# Mutating a minibinder against a PemK/MazF family toxin

The target is a bacterial PemK/MazF family toxin from a type II toxin-antitoxin system.

Target sequence: MPAFRQGDVVKVPFPYTDRSTRQSRPALVVSGPDLEEIHQLLWVVMITSAENRGWPSDLAISNLPAAGLPVPSVIRVAKIATIEAADATRLGRISSALLKQVLAGDLAPNLREASKTFRS

Starting binder sequence: QKYFKIKKKKLYFVLSEMLRVFFGMDPEELKKFFKKFKKMSDEEQYETAKKMHEQFFGNNPEQFKKLFGQ

Predicted starting complex, target first:
Amino acid sequence: MPAFRQGDVVKVPFPYTDRSTRQSRPALVVSGPDLEEIHQLLWVVMITSAENRGWPSDLAISNLPAAGLPVPSVIRVAKIATIEAADATRLGRISSALLKQVLAGDLAPNLREASKTFRS
Amino acid sequence: QKYFKIKKKKLYFVLSEMLRVFFGMDPEELKKFFKKFKKMSDEEQYETAKKMHEQFFGNNPEQFKKLFGQ
Repeated sequence: MPAFRQGDVVKVPFPYTDRSTRQSRPALVVSGPDLEEIHQLLWVVMITSAENRGWPSDLAISNLPAAGLPVPSVIRVAKIATIEAADATRLGRISSALLKQVLAGDLAPNLREASKTFRS
Repeated sequence: QKYFKIKKKKLYFVLSEMLRVFFGMDPEELKKFFKKFKKMSDEEQYETAKKMHEQFFGNNPEQFKKLFGQ
């Protein structure tokens, strides 16, 4: 049984340093359960403080307690990382509505040019 | 030819998940993609996977090997 699902907010060792296990960052799980069940991997996108200068694709997290986050935070959909599922710790979840925005809107539009290559 | 070995089953699975999750491909689009993909040579399949990975994850060879390697 996979431990995580799309929409889970997790603590991961990210970004990595020489002492990567000592520095953890919140991230959003965007992979389906089969990637974890079969390969013990997750795909995550960064979550960062809303006080950082915003990117056009940032999505604000409205229910911080449900997400397990102590400060105003945004989902930054600029780069996706592959991590070991064993390195992740659950903090909470985002709303279904926000997850739908992440999956339908922000992951795909940034890659319109690449989509033409793989769809035709 | 000094690349790591990729299992075809893992390659197909991971690419299918990337196309579905990141590109929002429906089952018919996935079927059309893999009809073409399975006819490619091993080297062409490798380069396609590498290009797709770079689009979403950046140039990260260690993460590419983690995701697609054995």

All structures and binding changes described here come from computational prediction, not from laboratory measurement.

## V21S, F57E and L67F

In the starting binder, Val21 grazes target Gln6, Val30, Leu103 and Leu107. Phe57 rests against target Trp43, Ile80 and Ala81, and Leu67 against Trp43 and Thr82. In predicted binding, the starting design beats this mutant by a wide margin and remains the current lead. The mutant cannot be placed reliably on the target. Putting a carboxylate against a hydrophobic patch makes F57E a suspect, though the mutations cannot be separated.

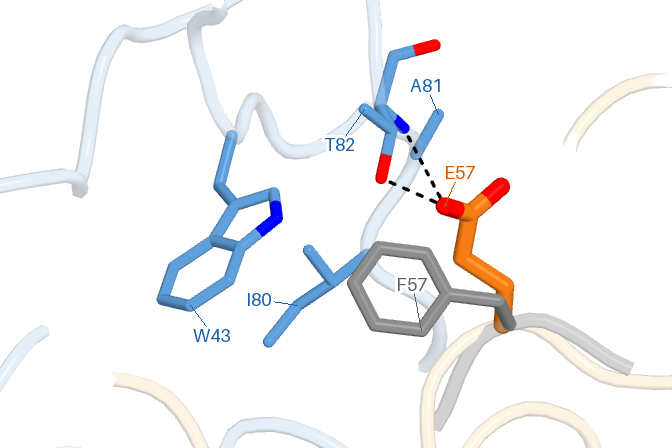
F57E beside target Trp43, Ile80, Ala81 and Thr82, with the old side chain gray, the new one orange and target residues blue. Only one of the repeated predictions is pictured each time, with dashes for its possible hydrogen bonds; the discussion ignores those that don't recur across predictions.

## T48V

Binder Thr48, in helix 3, only brushes target Phe118. With T48V, predicted affinity is essentially preserved, and the current lead stays. Valine swaps a hydroxyl for a methyl and sits more fully against Phe118, but this contact apparently adds little.

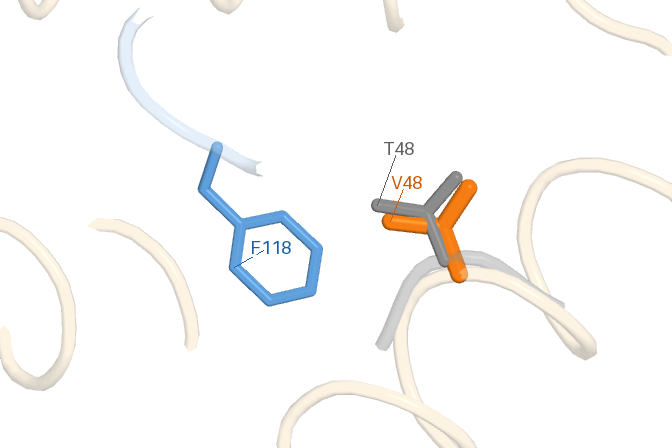
T48V next to target Phe118.

## F23W

Binder Phe23, in helix 1, lies against target Leu111, Ala114, Ser115 and Phe118, and hydrogen-bonds through its backbone to Arg119. The predicted outcome of F23W is a loss of binding, so it is dropped. Tryptophan gives up Leu111 and the hydrogen bond, although binder Phe22 gains target Val30. The indole is probably too bulky to seat as phenylalanine does.

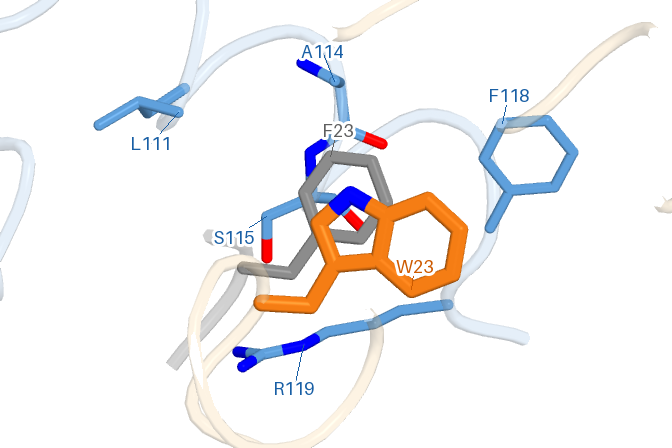
F23W among target Leu111, Ala114, Ser115, Phe118 and Arg119.

## M25W, F56V and Q63I

Binder Met25, in the loop after helix 1, contacts target Phe118 and Arg119. Phe56 touches target Ile80 and Leu111, with a backbone-to-backbone hydrogen bond to Ile80. Gln63 meets target Ala81 and Thr82 and hydrogen-bonds to the Thr82 backbone. These mutations seem to leave modelled affinity far lower, and none is kept.

Trp25 gains a hydrogen bond to target Ser115 but leaves Phe118. Val56 and Ile63 keep some nonpolar contact, yet both hydrogen bonds to the target's strand disappear. The cost may be shared among these losses.

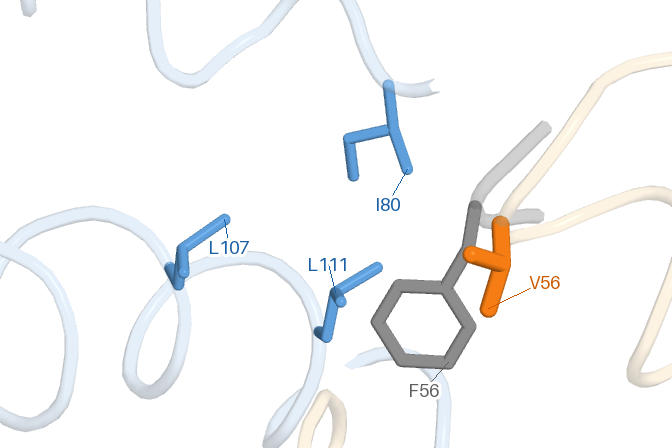
F56V with target Ile80, Leu107 and Leu111.

## K10T, F22A and K66E

Binder Lys10 leans on target His39, and Phe22 nestles among target Trp43, Ile80 and Leu107. Lys66 touches target Leu41 and Thr82 and forms a salt bridge with Glu84. This set is expected to weaken the complex greatly and is discarded. No dependable binding mode emerges. Alanine would vacate a hydrophobic site and Glu66 would face a like charge, either of which could be costly.

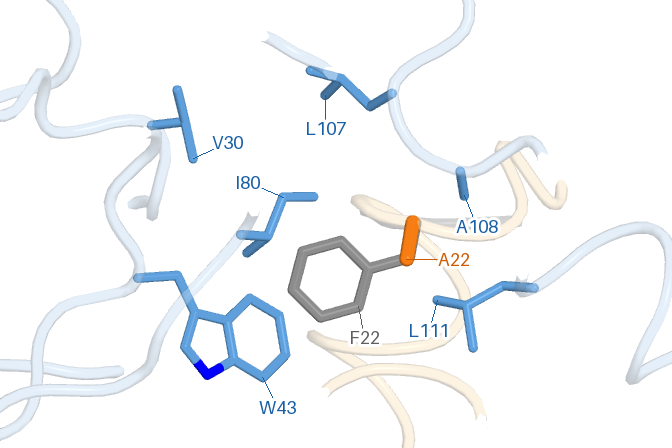
F22A amid target Val30, Trp43, Ile80, Leu107, Ala108 and Leu111.

## K10N, F22G and M52I

Binder Lys10 and Phe22, at target His39 and the Trp43 patch respectively, now change along with Met52, which touches target Phe118. Predicted binding strongly favors the current lead over this mutant. Its position on the target is uncertain. Glycine removes the ring and tends to destabilize helices, a plausible but unisolated cause.

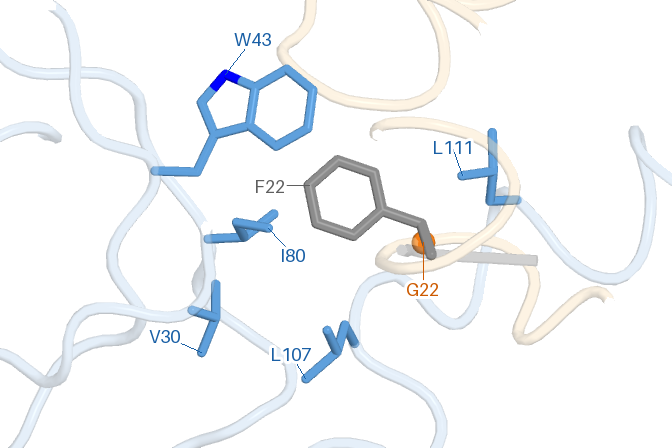
F22G with target Val30, Trp43, Ile80, Leu107 and Leu111.

## F22W, G24D and F33Y

Binder Phe22 occupies the patch by target Trp43, Gly24 sits in the loop just within reach of target Arg119, and Phe33, in helix 2, contacts target Phe118. With these mutations, computed affinity falls steeply, so the current lead stands. There is no trustworthy complex to inspect. Tryptophan may overfill its site, or the loop may need glycine's flexibility.

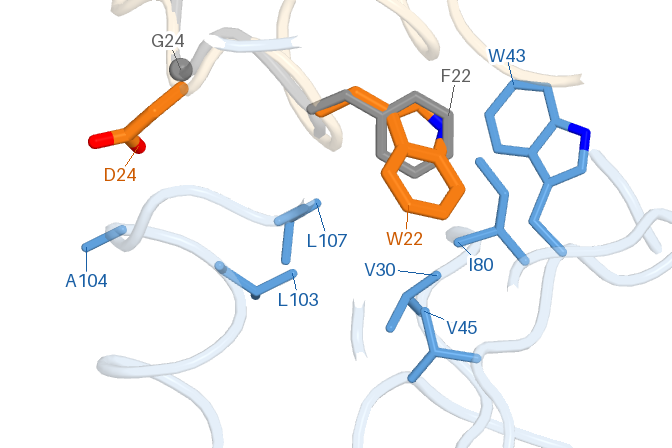
F22W and G24D, with target residues including Val30, Trp43, Ile80 and Leu107.

## M18Q, F33I and F56W

Binder Met18 touches target Trp43, Phe33 touches target Phe118, and Phe56 spans target Ile80 and Leu111. The predicted result is a large loss of binding, and the mutant is set aside. Its docking is unresolved. A polar amide beside Trp43 and two reshaped hydrophobic contacts could each contribute.

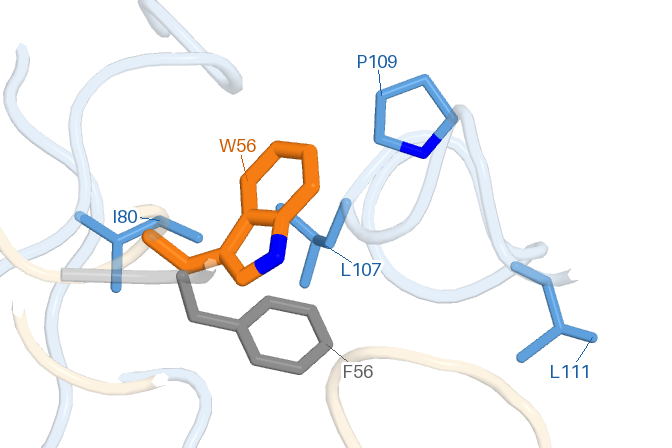
F56W near target Ile80, Leu107, Pro109 and Leu111.

## M25F, K51E and F56L

Binder Met25 lies against target Phe118 and Arg119, Lys51 skims target Thr117, and Phe56 holds target Ile80 and Leu111. Together, the mutations appear to leave predicted affinity higher, and this mutant becomes the current lead.

Phe25 retains both partners, while Glu51 only grazes target Phe118. Leu56 keeps Leu111 but loses Ile80, hydrogen bond included, so that bond seems dispensable. Binder Phe22 gains target Val30, and Glu29 settles against target Arg119. A flat ring beside an aromatic and an arginine is an appealing explanation, but no single mutation can claim the gain.

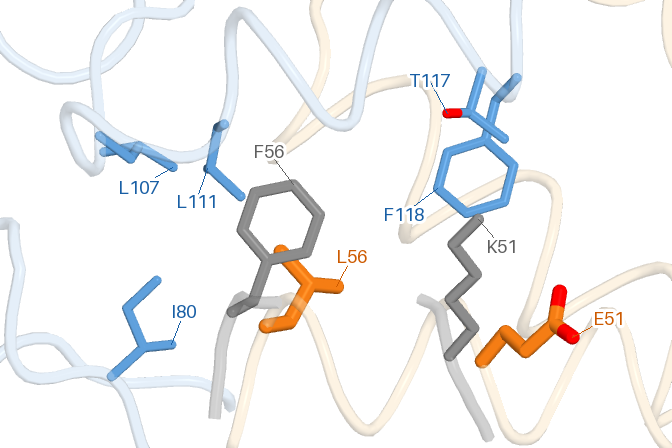
F56L and K51E with target Ile80, Leu107, Leu111, Thr117 and Phe118.

## F25L, Q55E and L56G

In the current lead, Phe25 contacts target Phe118 and Arg119, Gln55 contacts target Ala114, and Leu56 contacts target Leu111. These mutations are expected to weaken the complex severely and are not retained. The binder shifts, leaving Leu25, Glu55 and Gly56 with only glancing contacts to target Ser115, Ala114 and Ile80, respectively. Its grip on the target's C-terminal helix probably loosens at several points at once.

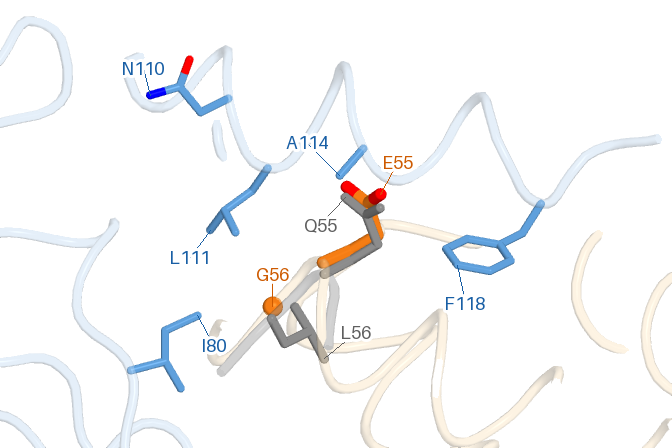
Q55E and L56G with target Ile80, Asn110, Leu111, Ala114 and Phe118.

## F23L

Binder Phe23 still meets target Leu111, Ala114, Ser115 and Phe118, with its backbone bonded to Arg119. F23L against the current lead is a tie in predicted binding, and phenylalanine stays. Leucine reproduces all those contacts, while binder Leu56 moves from target Leu111 to Ala108. Given the loss with tryptophan, this site seems to need a hydrophobe of moderate size, aromatic or not.

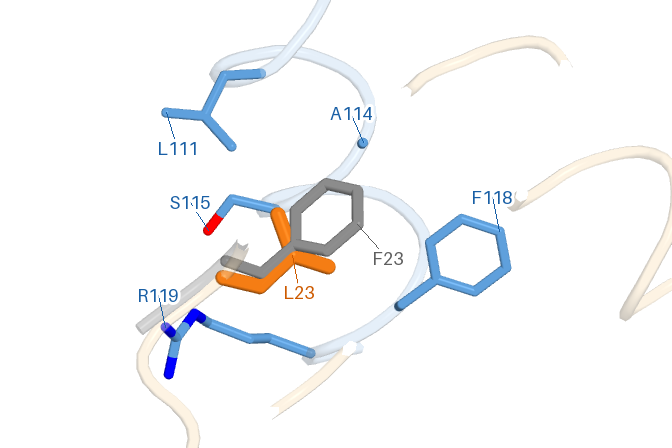
F23L among target Leu111, Ala114, Ser115, Phe118 and Arg119.

## F25R

Binder Phe25 rests on target Phe118 and Arg119, the latter salt-bridged to binder Glu29. With F25R, predicted affinity drops sharply, and the mutation is rejected. Arg25 brings positive charge close to Arg119, the ring's contacts vanish, and Glu29 loses its salt bridge. Repulsion and lost packing probably compound each other.

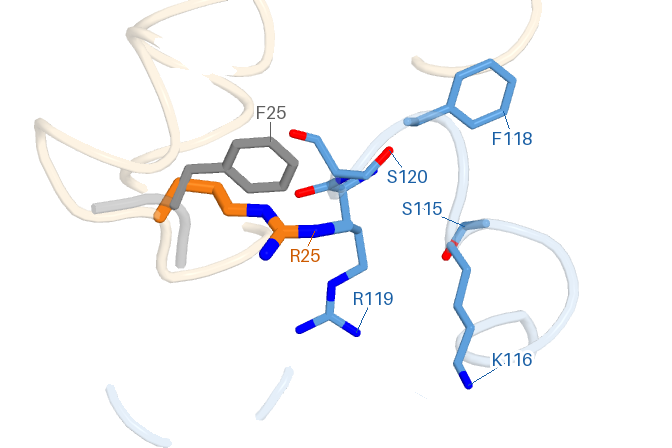
F25R near target Ser115, Lys116, Phe118, Arg119 and Ser120.

## K10R

Binder Lys10, in helix 1, touches target His39 without a hydrogen bond. The predicted outcome of K10R is a gain in binding, and it joins the current lead. Arginine keeps the contact and adds a hydrogen bond to His39. Its long reach and multiple donors likely let it engage the imidazole where lysine does not.

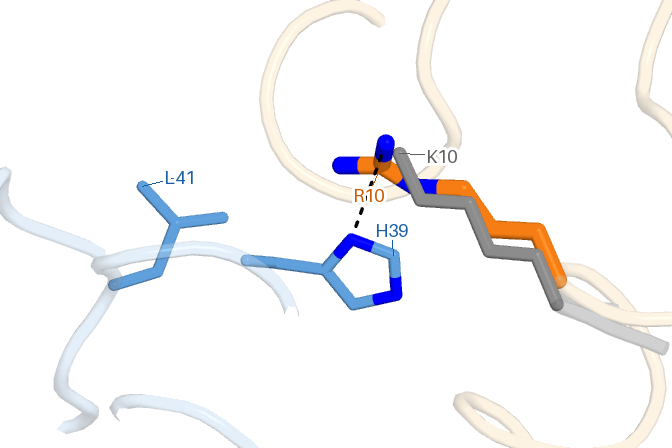
K10R beside target His39 and Leu41.

## R10A, F13M and F25Y

Binder Arg10 hydrogen-bonds to target His39, Phe13 covers target Asp34, Leu35, Ile38 and His39, and Phe25 meets target Phe118 and Arg119. This combination seems to leave computed affinity much lower, so the current lead is unchanged.

Ala10 scarcely reaches His39, Met13 loses it, and Tyr25 keeps only Arg119. Binder Phe33 also leaves target Phe118. New contacts, including a hydrogen bond from binder Glu17 to the target Gly32 backbone, apparently cannot offset losses at both ends of the interface.

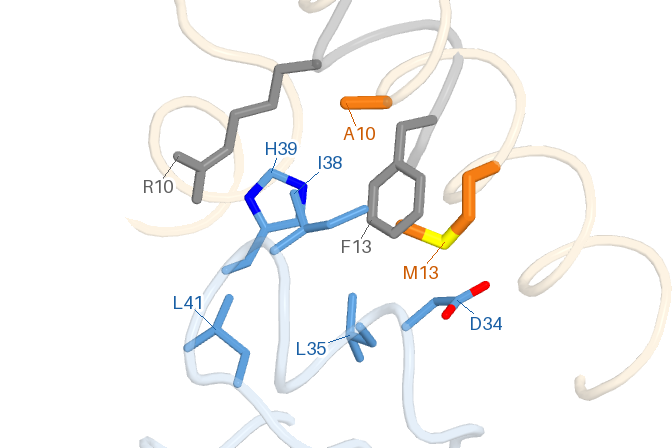
F13M and R10A with target Asp34, Leu35, Ile38, His39 and Leu41.

## F13R, E17Y and F25H

Binder Phe13 lies along the target helix bearing Leu35 and Ile38, Glu17 touches target Trp43, and Phe25 sits by target Phe118 and Arg119. These mutations are expected to weaken the complex markedly and are left behind. The model finds no convincing arrangement. Replacing two phenylalanines with more polar residues may sacrifice too much hydrophobic contact.

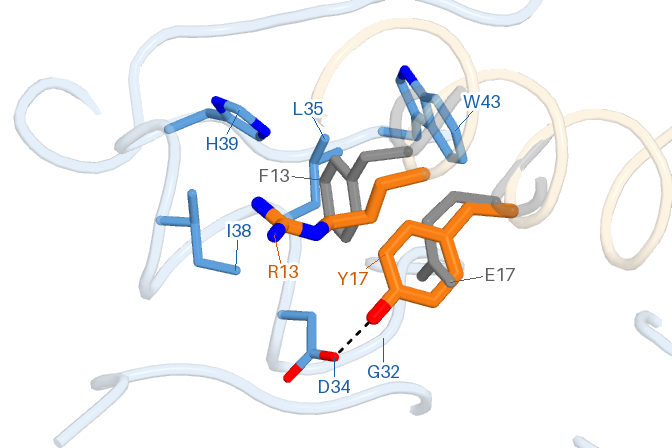
E17Y and F13R with target Gly32, Asp34, Leu35, Ile38, His39 and Trp43.

## M18N, E29A and L67Q

Binder Met18 and Leu67 both contact target Trp43, and Glu29 pairs with target Arg119. In predicted binding, the advantage goes to the current lead, by a long way. The mutant's placement is unreliable. Two amides would make the surroundings of Trp43 more polar, and alanine cannot form the salt bridge, so there are several possible causes.

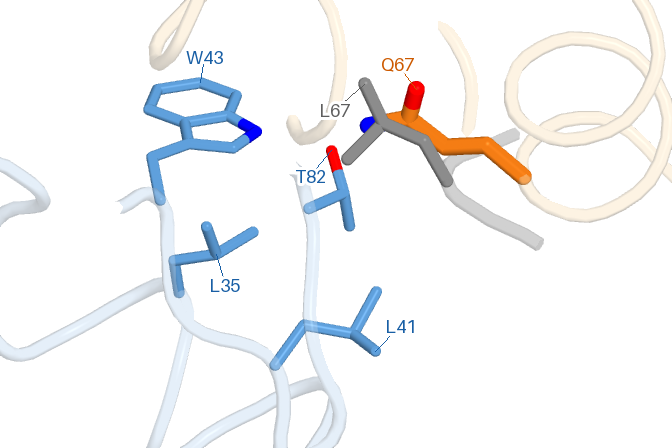
L67Q, with the mutant laid onto the earlier design's pose, near target Leu35, Leu41, Trp43 and Thr82.

## M52F

Binder Met52, in helix 3, touches target Phe118. With M52F, modelled affinity declines, and methionine stays. Phe52 still reaches Phe118, but binder Phe23 loses target Ala114 and Phe118, and Gln55 trades target Ala114 for Leu111. The rigid ring probably crowds a cluster that flexible methionine fits.

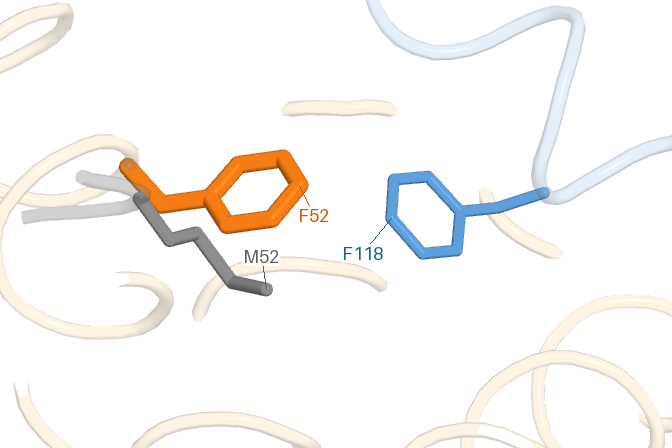
M52F next to target Phe118.

## F23G, E29L and F33A

Binder Phe23 lies along the target helix from Leu111 to Phe118, Glu29 forms a salt bridge with target Arg119, and Phe33 contacts target Phe118. The predicted outcome is a large loss of binding, and the current lead is kept. Gly23 retains only the backbone hydrogen bond to Arg119, Leu29 forfeits the salt bridge, and Ala33 still touches Phe118. Binder Phe37 gains target Phe118, but that seems poor compensation for two rings and an ion pair.

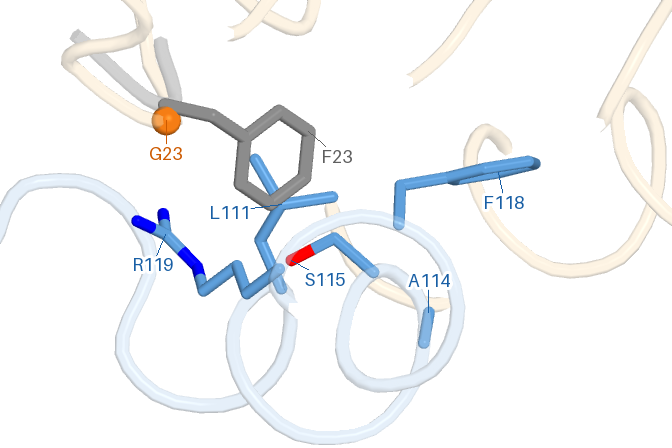
F23G with target Leu111, Ala114, Ser115, Phe118 and Arg119.

## The design with K10R, M25F, K51E and F56L

The best design overall carries these four mutations. It is predicted to bind far better than the starting binder, and its interface is modelled with confidence.

Final binder sequence: QKYFKIKKKRLYFVLSEMLRVFFGFDPEELKKFFKKFKKMSDEEQYETAKEMHEQLFGNNPEQFKKLFGQ

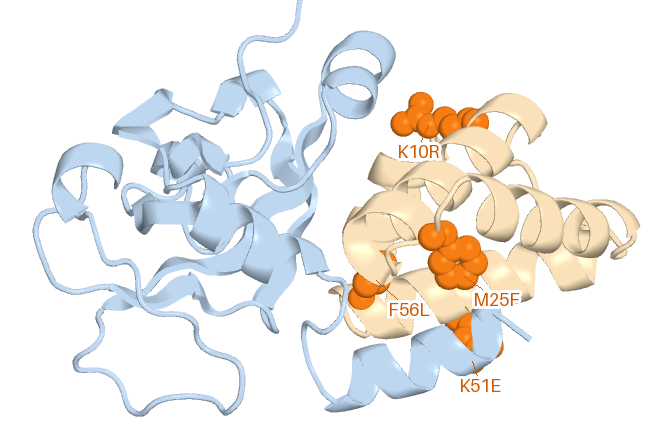
The whole final complex, target pale blue and binder pale orange, with side chains that differ from the start as orange spheres.

## What this target wants from a binder

The predictions favor hydrophobic coverage of two target regions. The patch around Trp43 and Ile80 is served by binder Phe22 and Phe57, with Met18, Val21 and Leu67 also against Trp43. Mutants that shrink, enlarge or add polarity to these residues fare badly, although each carries several mutations, so individual requirements remain inferred.

Along the target helix from Leu111 to Arg119, the predictions favor phenylalanine or leucine at binder position 23 and methionine at 52, with Phe25, Phe33 and Leu56 completing the cover. More bulk, as in F23W or M52F, is predicted to hurt, as is arginine at 25, beside target Arg119.

Toward the edges, the predictions favor binder Arg10 hydrogen-bonding to target His39, with Phe13 alongside. The best design also retains salt bridges from binder Glu29 to target Arg119 and from binder Lys66 to target Glu84, plus the hydrogen bond from binder Gln63 to the target Thr82 backbone. None of these last three is mutated alone, but every mutant replacing one of them is predicted to bind far worse.